# Fitting a Nanobody to a Helical Patch on a PIN Domain

A protein surface that mixes oily and polar side chains sets a binder two tasks: it must cover the hydrophobic groups closely, and it must leave the neighboring amides and charges with either water or a suitable partner. The site considered here is such a surface, a largely helical patch on a predicted nucleic acid-binding protein from Sporomusaceae that contains a PIN domain.

Target sequence: MRLWTYISTRFSHVALDTACFIYVFEDHPSYAGPVQELLQAINAGKIACTSSVLVFLECLVQPYKLENYSAAITCQRFLHLLNINYKAVDERIAVQAACLRATYNVKPMDAIHLATAIASGAKAFVTNDKELKRVANEIAVVILDDYCDEGHQ

Starting nanobody sequence: QVQLQESGGGLVQAGGSLRLSCTVSGRIRSLSTMGWFRQAAGKGREFVAAMLWAIGKTYHTDSVKGRFTISKDSAKNTMYLQMNSLKPEDTAVYYCAHSSGVIDVRKPEEYDNWGQGTQVTVSS

Predicted structure:
């Protein structure tokens, strides 16, 4: 089953993990295509999307490390052209992230992304980190690998 | 380095339709920008339409909005320009162009690679 087929029948608002964007930036052979289809639908207004502003932090580390400022500019421009609500990290989100970390033992960045998704009313969190399934009581966790490789998992 | 080849130009009567193709040799990266420009006799290259390859976000100059549609077939590495309701003022050599980044689509100088062009002539 294609990722978009699964999502479009179940959710009106999703949040994306940074890995989703990285797969597109890197032309990942397995995951770039499915994510592109989802981003096309988001950009067309078929589904709402919220992500943490920390997507910019995480996406820009590699270009800055490589001193590839052209790639950094391209990355920022691409993110800005998506129909995605990038939510700032405020005290409420930080406190929710702390609760998620304490309860589920998730990494700090993952906790912030999840808290942002929950606080914004997203109904699913799209990621490829299978360890994040343990927060499924808080928000639906959609694993990219489960929907992107026909007959392979 | 990509190479671009336009096809599908020709002579058509006013009100008619034509579909241009731009076939790309080489890899089109997800963050690429593809564009269509045109050049009428005695004029500079004019922006017509563009697309962000990964997400299909499109741009059109005002004079072609509602008449021209840009699209792609990723499996064939091909971009298209569907031109409907053609007018004599659409007569020009049409060029496809490519940039390896997300750019100001209206600026020809920001594109890295250009095709050789295909003539579109709209009569009467």
């Amino acid at each position: 089953m294609r990722l978009w087929t699964y999502i479009s029948t179940r959710f009106s608002h999703v949040a994306l993990d940074t890995a989703c964007f990285i797969y597109v930036f890197e032309d990942h052979p397995s995951y770039a295509g499915p994510v592109q289809e989802l981003l096309q639908a988001i950009n067309a207004g078929k589904i709402a999307c919220t992500s943490s502003v920390l997507v910019f932090l995480e996406c820009l580390v590699q270009p800055y490390k490589l001193e590839n400022y052209s790639a950094a500019i391209t990355c920022q421009r691409f993110l800005h052209l998506l129909n995605i609500n990038y939510k700032a990290v405020d005290e409420r989100i930080a406190v929710q992230a702390a609760c998620l970390r304490a309860t589920y033992n998730v990494k700090p960045m993952d906790a912030i992304h999840l808290a942002t998704a929950i606080a914004s009313g997203a109904k699913a969190f799209v990621t490829n980190d299978k360890e994040l399934k343990r927060v499924a009581n808080e928000i639906a966790v959609v694993i990219l690998d489960d929907y992107c490789d026909e007959g392979h998992q | 380095q990509v190479q671009l080849q336009e096809s599908g130009g020709g002579l058509v009567q006013a009100g008619g339709s034509l579909r241009l193709s731009c076939t790309v040799s080489g890899r089109i990266r997800s963050l690429s920008t593809m564009g269509w420009f045109r050049q009428a006799a005695g004029k500079g290259r004019e922006f017509v339409a563009a697309m962000l390859w990964a997400i299909g976000k499109t741009y059109h100059t005002d004079s072609v909005k509602g008449r021209f549609t840009i699209s792609k077939d990723s499996a064939k590495n091909t971009m298209y320009l569907q031109m409907n309701s053609l007018k004599p003022e659409d007569t020009a050599v049409y060029y496809c162009a490519h940039s390896s980044g997300v750019i100001d689509v209206r600026k020809p100088e920001e594109y890295d690679n250009w095709g050789q062009g295909t003539q579109v002539t709209v009569s009467s």

Numbering runs sequentially along each chain and follows no antibody scheme. Every structure and outcome below reflects a computer model's judgment of the interface, not a laboratory measurement.

The nanobody starts with all three binding loops engaged. In CDR1, Arg27 and Arg29 form salt bridges with target Asp27, Ser30 makes hydrogen bonds nearby, and Leu31 lies against target Phe25, Thr74 and Phe78. In CDR2, Leu52, Ala54 and Ile55 together cover target Gln36, Leu39, Phe78, Leu81 and Leu82. In CDR3, Val102 meets target Thr74, Arg77 and Phe78. All mutations are in the nanobody, and each design is built from, and compared with, the best design so far.

## The loops around target Gln40 and Thr74

Design 1 changes alanine 54 to histidine in CDR2 and is inferior by the score. Ala54 fits against target Gln36 and Phe78 while its backbone hydrogen-bonds to Gln40. With histidine, the nanobody has no reliably predicted position, which suggests that a ring is hard to accommodate where a methyl group sits. Alanine stays.

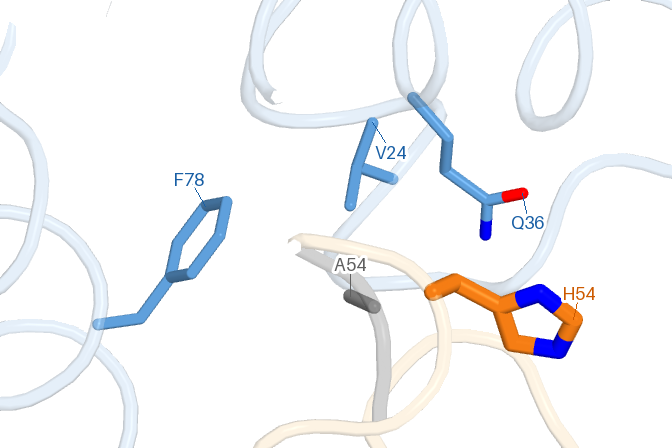
Alanine 54 to histidine beside target Val24, Gln36 and Phe78, with the old side chain gray, the new one orange and target residues blue. The close-ups each come from a single predicted structure, whose polar contacts are dashed; the description keeps to bonds found in a majority of the models.

Design 2 combines leucine 31 to methionine in CDR1 with glycine 56 to asparagine in CDR2, and the pair is expected to help. Met31 keeps leucine's target partners, Phe25, Thr74 and Phe78, while Asn56 rests against target Gln40, which glycine only grazes. Binder Ser30 loses its packing against target Val24. Methionine's flexibility or asparagine's added surface could explain the gain, and both mutations are carried forward.

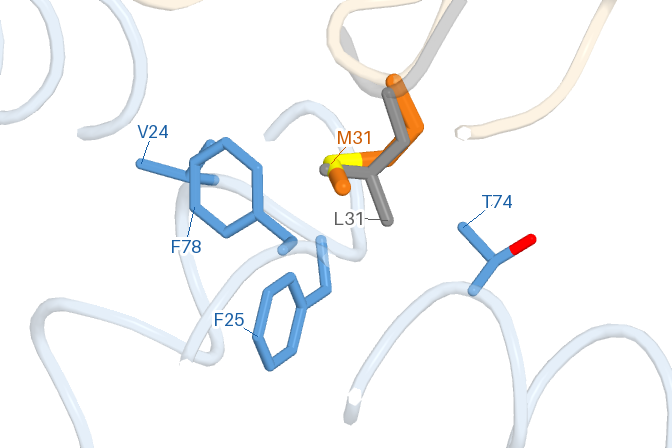
Leucine 31 to methionine among target Val24, Phe25, Thr74 and Phe78.

Design 3 changes isoleucine 55 to valine, asparagine 56 to leucine, lysine 57 to isoleucine and, in CDR3, glycine 101 to arginine. It is about level by the score. The CDR2 positions keep their target partners: Leu39, Phe78 and Leu82 for residue 55, Gln40 for 56 and Leu81 for 57. Arg101 only brushes target Ser70 and Thr74, and binder Arg29 adds packing against target Asp27. The set appears tolerable but is not kept.

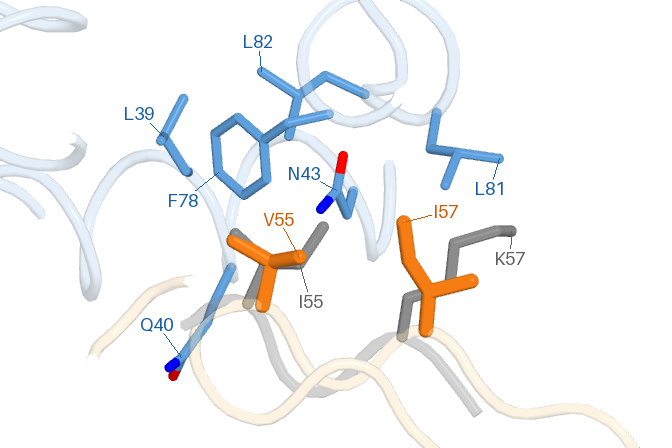
Isoleucine 55 to valine and lysine 57 to isoleucine near target Leu39, Phe78, Leu81 and Leu82.

Design 4 makes the single mutation glycine 101 to histidine, which is expected to hurt. Both residues merely skim target Thr74, so the contacts do not explain the loss.

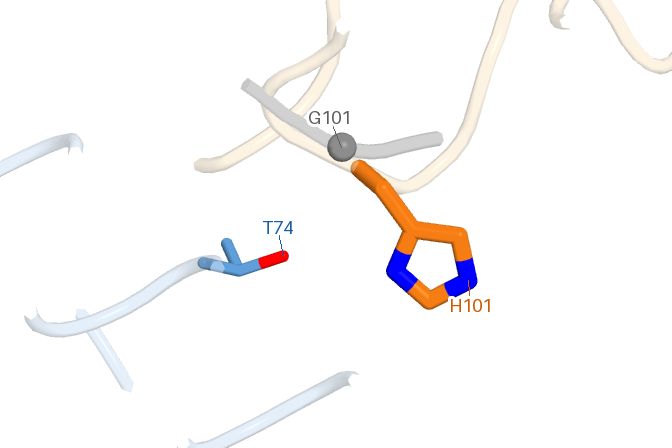
Glycine 101 to histidine beside target Thr74.

Design 5 carries isoleucine 55 to histidine, asparagine 56 to tyrosine, glycine 101 to leucine and isoleucine 103 to valine. It is far inferior by the score, and no dependable complex emerges. Residues 101 and 103 have only glancing contacts beforehand, whereas Ile55 sits among target Leu39, Phe78 and Leu82. A polar ring in that oily setting is a plausible cause, though any of the four mutations may contribute.

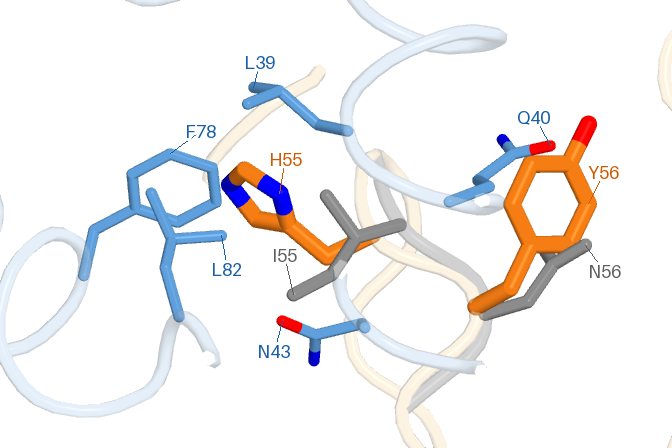
Isoleucine 55 to histidine and asparagine 56 to tyrosine, laid onto the earlier design's pose, near target Leu39, Gln40, Phe78 and Leu82.

Design 6 changes methionine 31 to leucine and, in CDR3, serine 99 to asparagine, glycine 101 to glutamate and proline 108 to glutamate. Together they are expected to hurt, and the binding geometry becomes uncertain. Leucine already fits at position 31 in the starting design, and neither Ser99 nor Pro108 holds a steady target contact. Altered loop shape or added negative charge may therefore play a part.

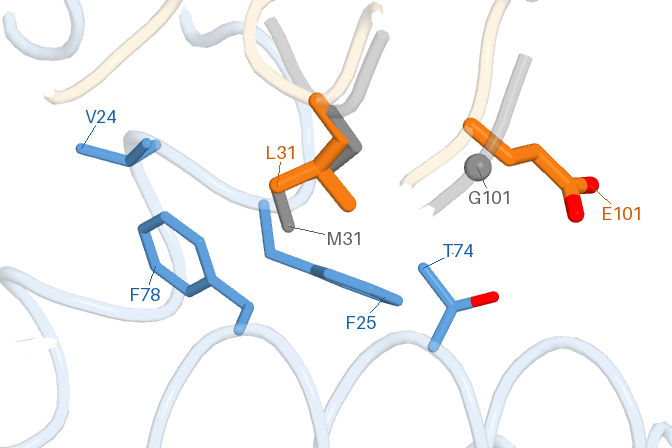
Methionine 31 to leucine and glycine 101 to glutamate with target Val24, Phe25, Thr74 and Phe78.

## The surface around target Phe78

Design 7 pairs alanine 54 to methionine with isoleucine 55 to tyrosine and is expected to hurt greatly. The original side chains both lie against target Phe78, and their replacements cannot be placed with confidence. Enlarging two adjacent contact residues probably crowds CDR2 away from the helices.

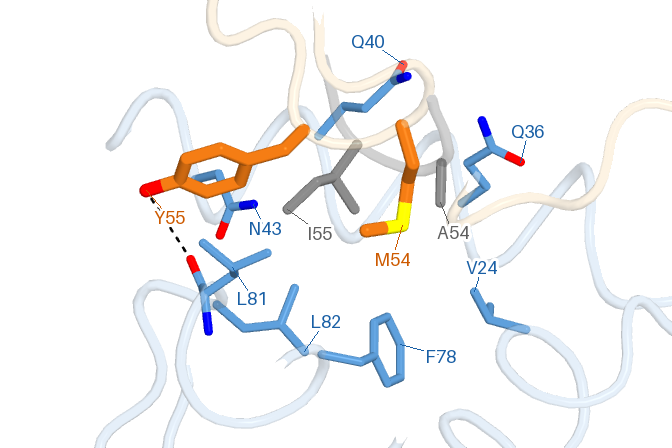
Isoleucine 55 to tyrosine and alanine 54 to methionine near target Gln36, Gln40, Phe78 and Leu82.

Design 8, with isoleucine 55 to tryptophan and asparagine 56 to serine, is far inferior by the score. No trustworthy arrangement replaces the contacts of Ile55 with the hydrophobic patch and of Asn56 with target Gln40. Tryptophan offers ample nonpolar surface, but its broad, rigid ring may not fit. Serine's share of the loss is unknown.

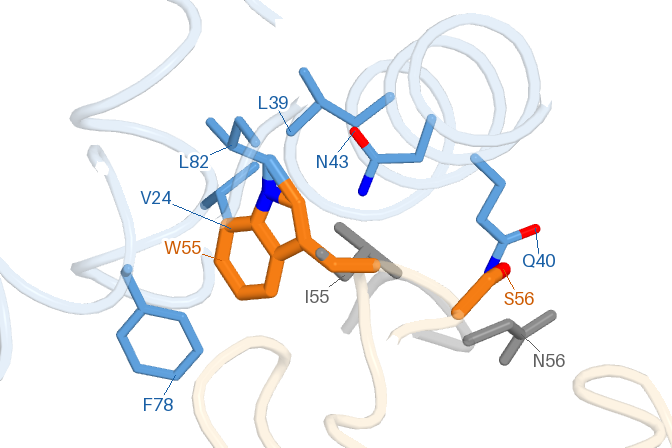
Isoleucine 55 to tryptophan and asparagine 56 to serine near target Leu39, Gln40, Phe78 and Leu82.

Design 9 changes isoleucine 55 to valine and valine 102 to threonine, a combination expected to hurt severely. The predicted interface is no longer well defined. Because Val55 is tolerated in design 3, albeit with different companions, suspicion falls on position 102. Threonine resembles valine in shape but brings a hydroxyl to a side chain that lies against target Thr74, Arg77 and Phe78. Burying a hydroxyl without a hydrogen-bond partner is generally costly.

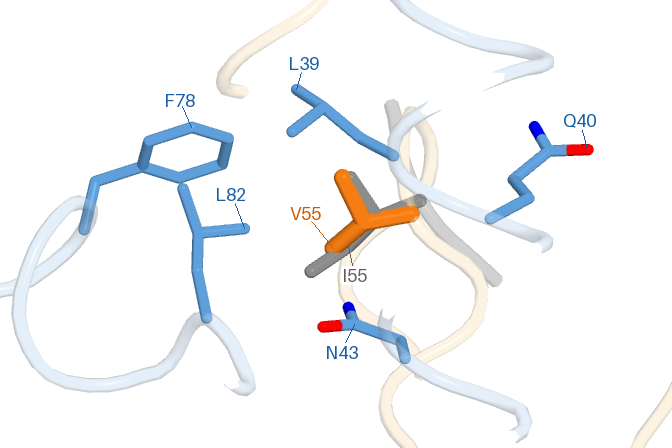
Isoleucine 55 to valine with target Leu39, Gln40, Asn43, Phe78 and Leu82.

Design 10 introduces arginine 29 to asparagine, methionine 31 to isoleucine, isoleucine 55 to valine and tyrosine 59 to isoleucine. By the score it is far inferior, with no reliable placement on the target. Neutral Asn29 cannot keep the salt bridge to target Asp27, and branched Ile31 may fit poorly against target Phe25 and Phe78. Tyr59 has only a faint contact with target Leu81 to lose, but the effects cannot be separated.

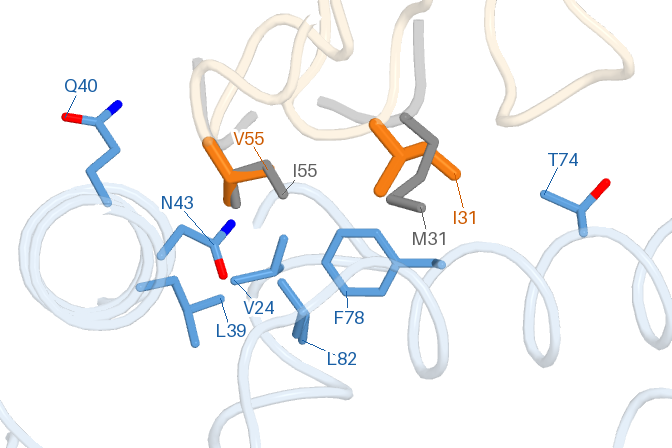
Isoleucine 55 to valine and methionine 31 to isoleucine near target Val24, Leu39, Thr74, Phe78 and Leu82.

Design 11 changes leucine 52 to isoleucine in CDR2 and is superior by the score. In design 2, the best design so far, Leu52 scarcely reaches target Leu81, whereas Ile52 settles against both Leu81 and Phe78. Binder Arg29 also gains packing against target Asp27. Since leucine and isoleucine are isomers, the benefit probably comes from shape, with the branch moved closer to the backbone. Ile52 is retained.

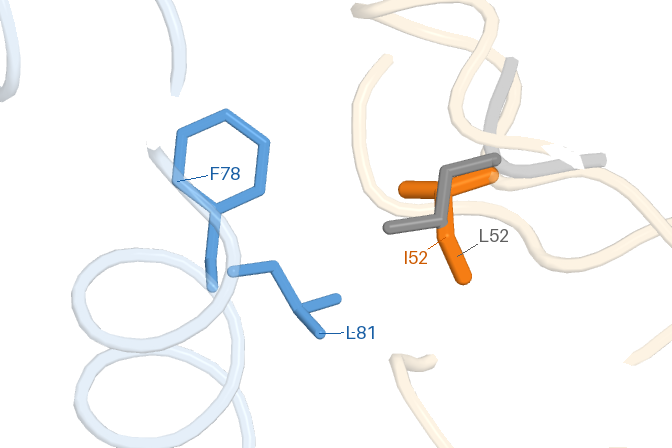
Leucine 52 to isoleucine beside target Phe78 and Leu81.

## The edge along target Arg77 and Leu81

Design 12 joins tyrosine 59 to phenylalanine in CDR2 with arginine 106 to tyrosine in CDR3, and is expected to help. Residue 59 loses a hydroxyl and still only grazes target Leu81, while residue 106 loses a charge and has no lasting target contact in either form. The contacts offer no explanation. Both mutations are kept.

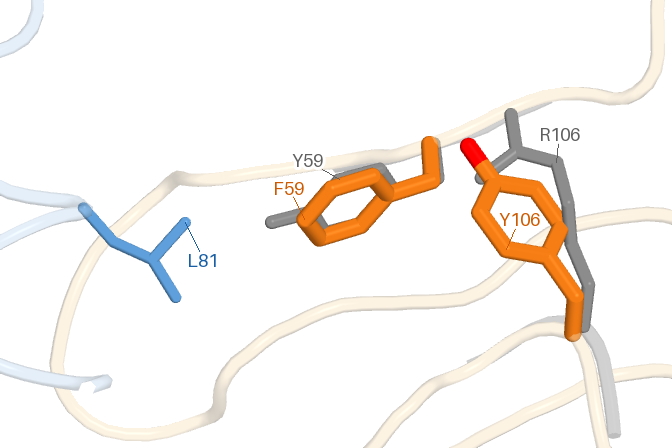
Tyrosine 59 to phenylalanine and arginine 106 to tyrosine, shown with target Leu81.

Design 13 alters CDR3 through glycine 101 to serine, valine 102 to isoleucine, isoleucine 103 to valine and aspartate 104 to glutamate. It is superior by the score. The larger Ile102 still covers target Thr74, Arg77 and Phe78, keeping a backbone hydrogen bond to Arg77 but losing one to Thr74. The other three residues remain peripheral. Elsewhere, binder Ser30 hydrogen-bonds to the backbone of target Val24, Met31 reaches that same valine, and the Ile55 backbone bonds to target Asn43. The whole nanobody may be seated a little differently, and all four mutations go forward.

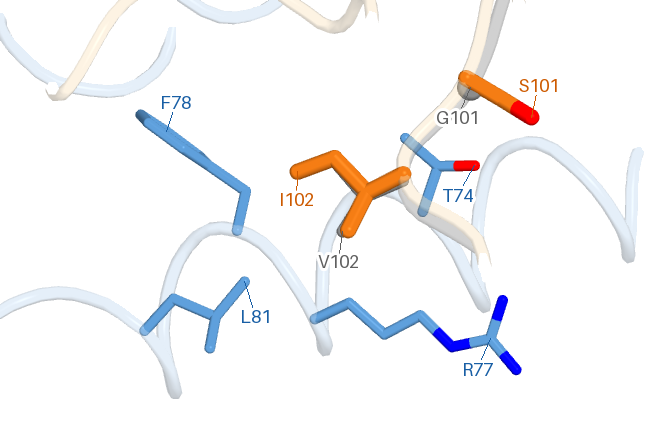
Valine 102 to isoleucine and glycine 101 to serine near target Thr74, Arg77, Phe78 and Leu81.

Design 14 changes phenylalanine 59 to tyrosine and serine 101 to glycine, and these reversions are expected to hurt. Their light contacts with target Leu81 and Thr74 persist, but binder Ser30 loses its hydrogen bond to target Val24 and Met31 loses its packing there. Binder Ala54 shifts from target Gln36 to Phe78, and Ile102 gains a backbone bond to target Thr74. Peripheral residues thus seem able to influence distant contacts. Phe59 and Ser101 stay.

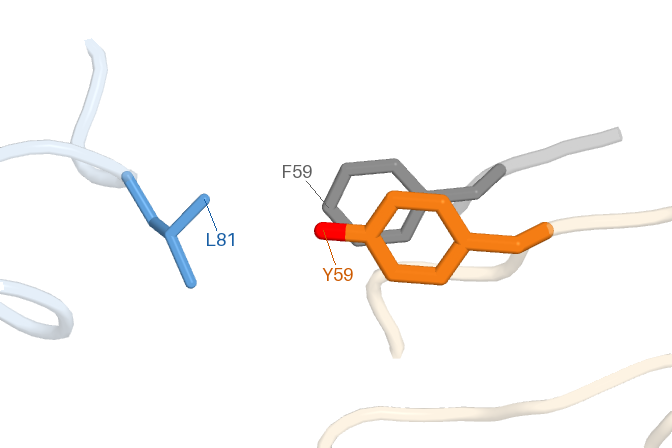
Phenylalanine 59 to tyrosine beside target Leu81.

## Across the site from target Asp27 to Leu82

Design 15 carries arginine 29 to histidine, methionine 31 to leucine, isoleucine 52 to leucine and serine 100 to asparagine. It is far inferior by the score and yields no convincing complex. Histidine, shorter and mostly neutral, is unlikely to replace arginine's salt bridge to target Asp27. The design also undoes the favorable Ile52 and alters residue 31, which spans target Val24, Phe25, Thr74 and Phe78. Ser100 has no steady contact, so the other three mutations are likelier causes.

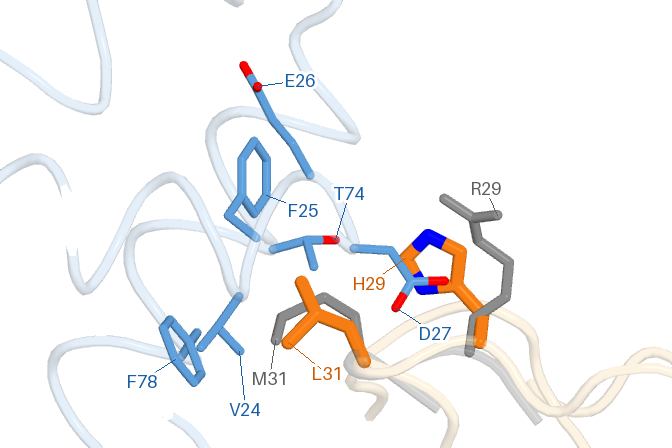
Methionine 31 to leucine and arginine 29 to histidine near target Val24, Phe25, Asp27 and Phe78.

Design 16 changes serine 30 to glycine in CDR1 and valine 103 to glutamate in CDR3, and is expected to help. Gly30 gives up serine's hydrogen bonds to target Val24, Asp27 and Gln36, leaving only a light touch on Gln36. Glu103, however, forms a salt bridge with target Arg77, which valine hardly reaches, and a hydrogen bond with Thr74. The backbone of binder Trp53 gains a bond to target Gln40, while Met31 loses contact with target Thr74. The new charge pair is an attractive explanation, although it is not tested alone. Both mutations are retained.

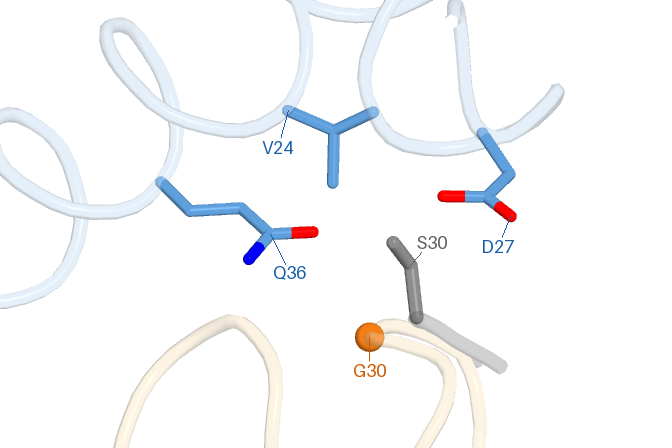
Serine 30 to glycine with target Val24, Asp27 and Gln36.

Design 17 changes only isoleucine 55 to serine and is expected to hurt greatly. Ile55 nestles among target Leu39, Phe78, Leu81 and Leu82, with its backbone bonded to Asn43. With serine, the prediction finds no secure fit, probably because a small polar side chain cannot cover this hydrophobic cluster. Isoleucine stays.

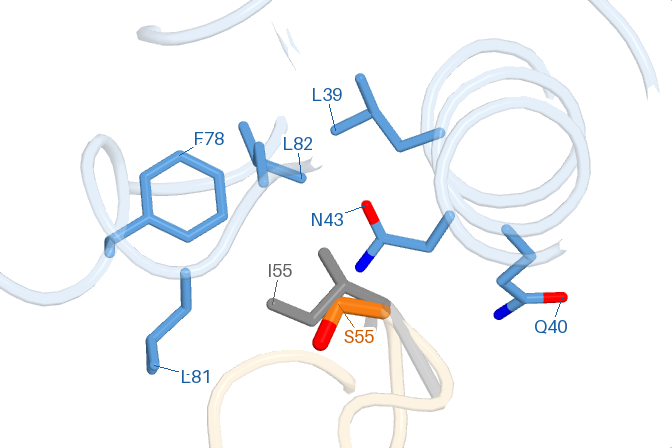
Isoleucine 55 to serine, laid onto the earlier design's pose, among target Leu39, Phe78, Leu81 and Leu82.

## The interface as a whole

Design 16 is the best overall. It is far superior to the starting nanobody by the score, and its interface is predicted with confidence. It differs from the start by Gly30, Met31, Ile52, Asn56, Phe59, Ser101, Ile102, Glu103, Glu104 and Tyr106.

Final sequence: QVQLQESGGGLVQAGGSLRLSCTVSGRIRGMSTMGWFRQAAGKGREFVAAMIWAINKTFHTDSVKGRFTISKDSAKNTMYLQMNSLKPEDTAVYYCAHSSSIEEVYKPEEYDNWGQGTQVTVSS

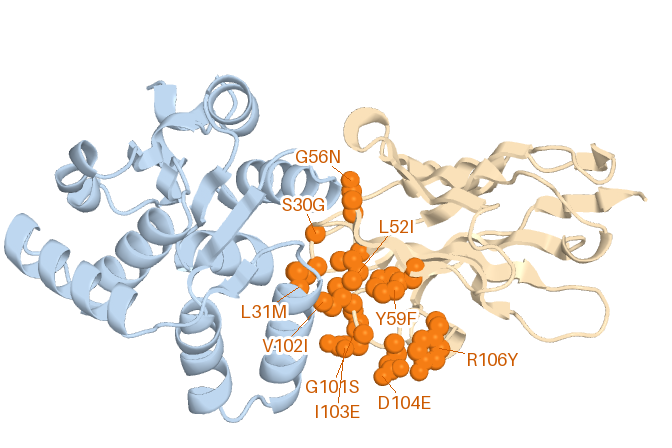
The final complex, with the target pale blue, the nanobody pale orange and side chains that differ from the start as orange spheres.

The predictions favor a binder that surrounds target Phe78 with nonaromatic hydrophobic side chains from all three loops: methionine at 31 and isoleucine at 55 and 102. Nearby, they prefer isoleucine to leucine at 52 and a small alanine to histidine at 54. Binder Asn56 and Lys57 extend the contact to target Gln40 and Leu81, though these positions appear more tolerant.

Around this center, the predictions favor complementary charges, with binder Arg27 and Arg29 facing target Asp27 and binder Glu103 facing target Arg77. Backbone hydrogen bonds to target Gln40, Asn43 and Arg77 complete the rim.

The clearest thing to avoid is a small polar residue at 55, and histidine at 54 or 101 is also disfavored. Combined mutations argue more tentatively against aromatic rings at 55, a hydroxyl at 102 and loss of the positive charge at 29.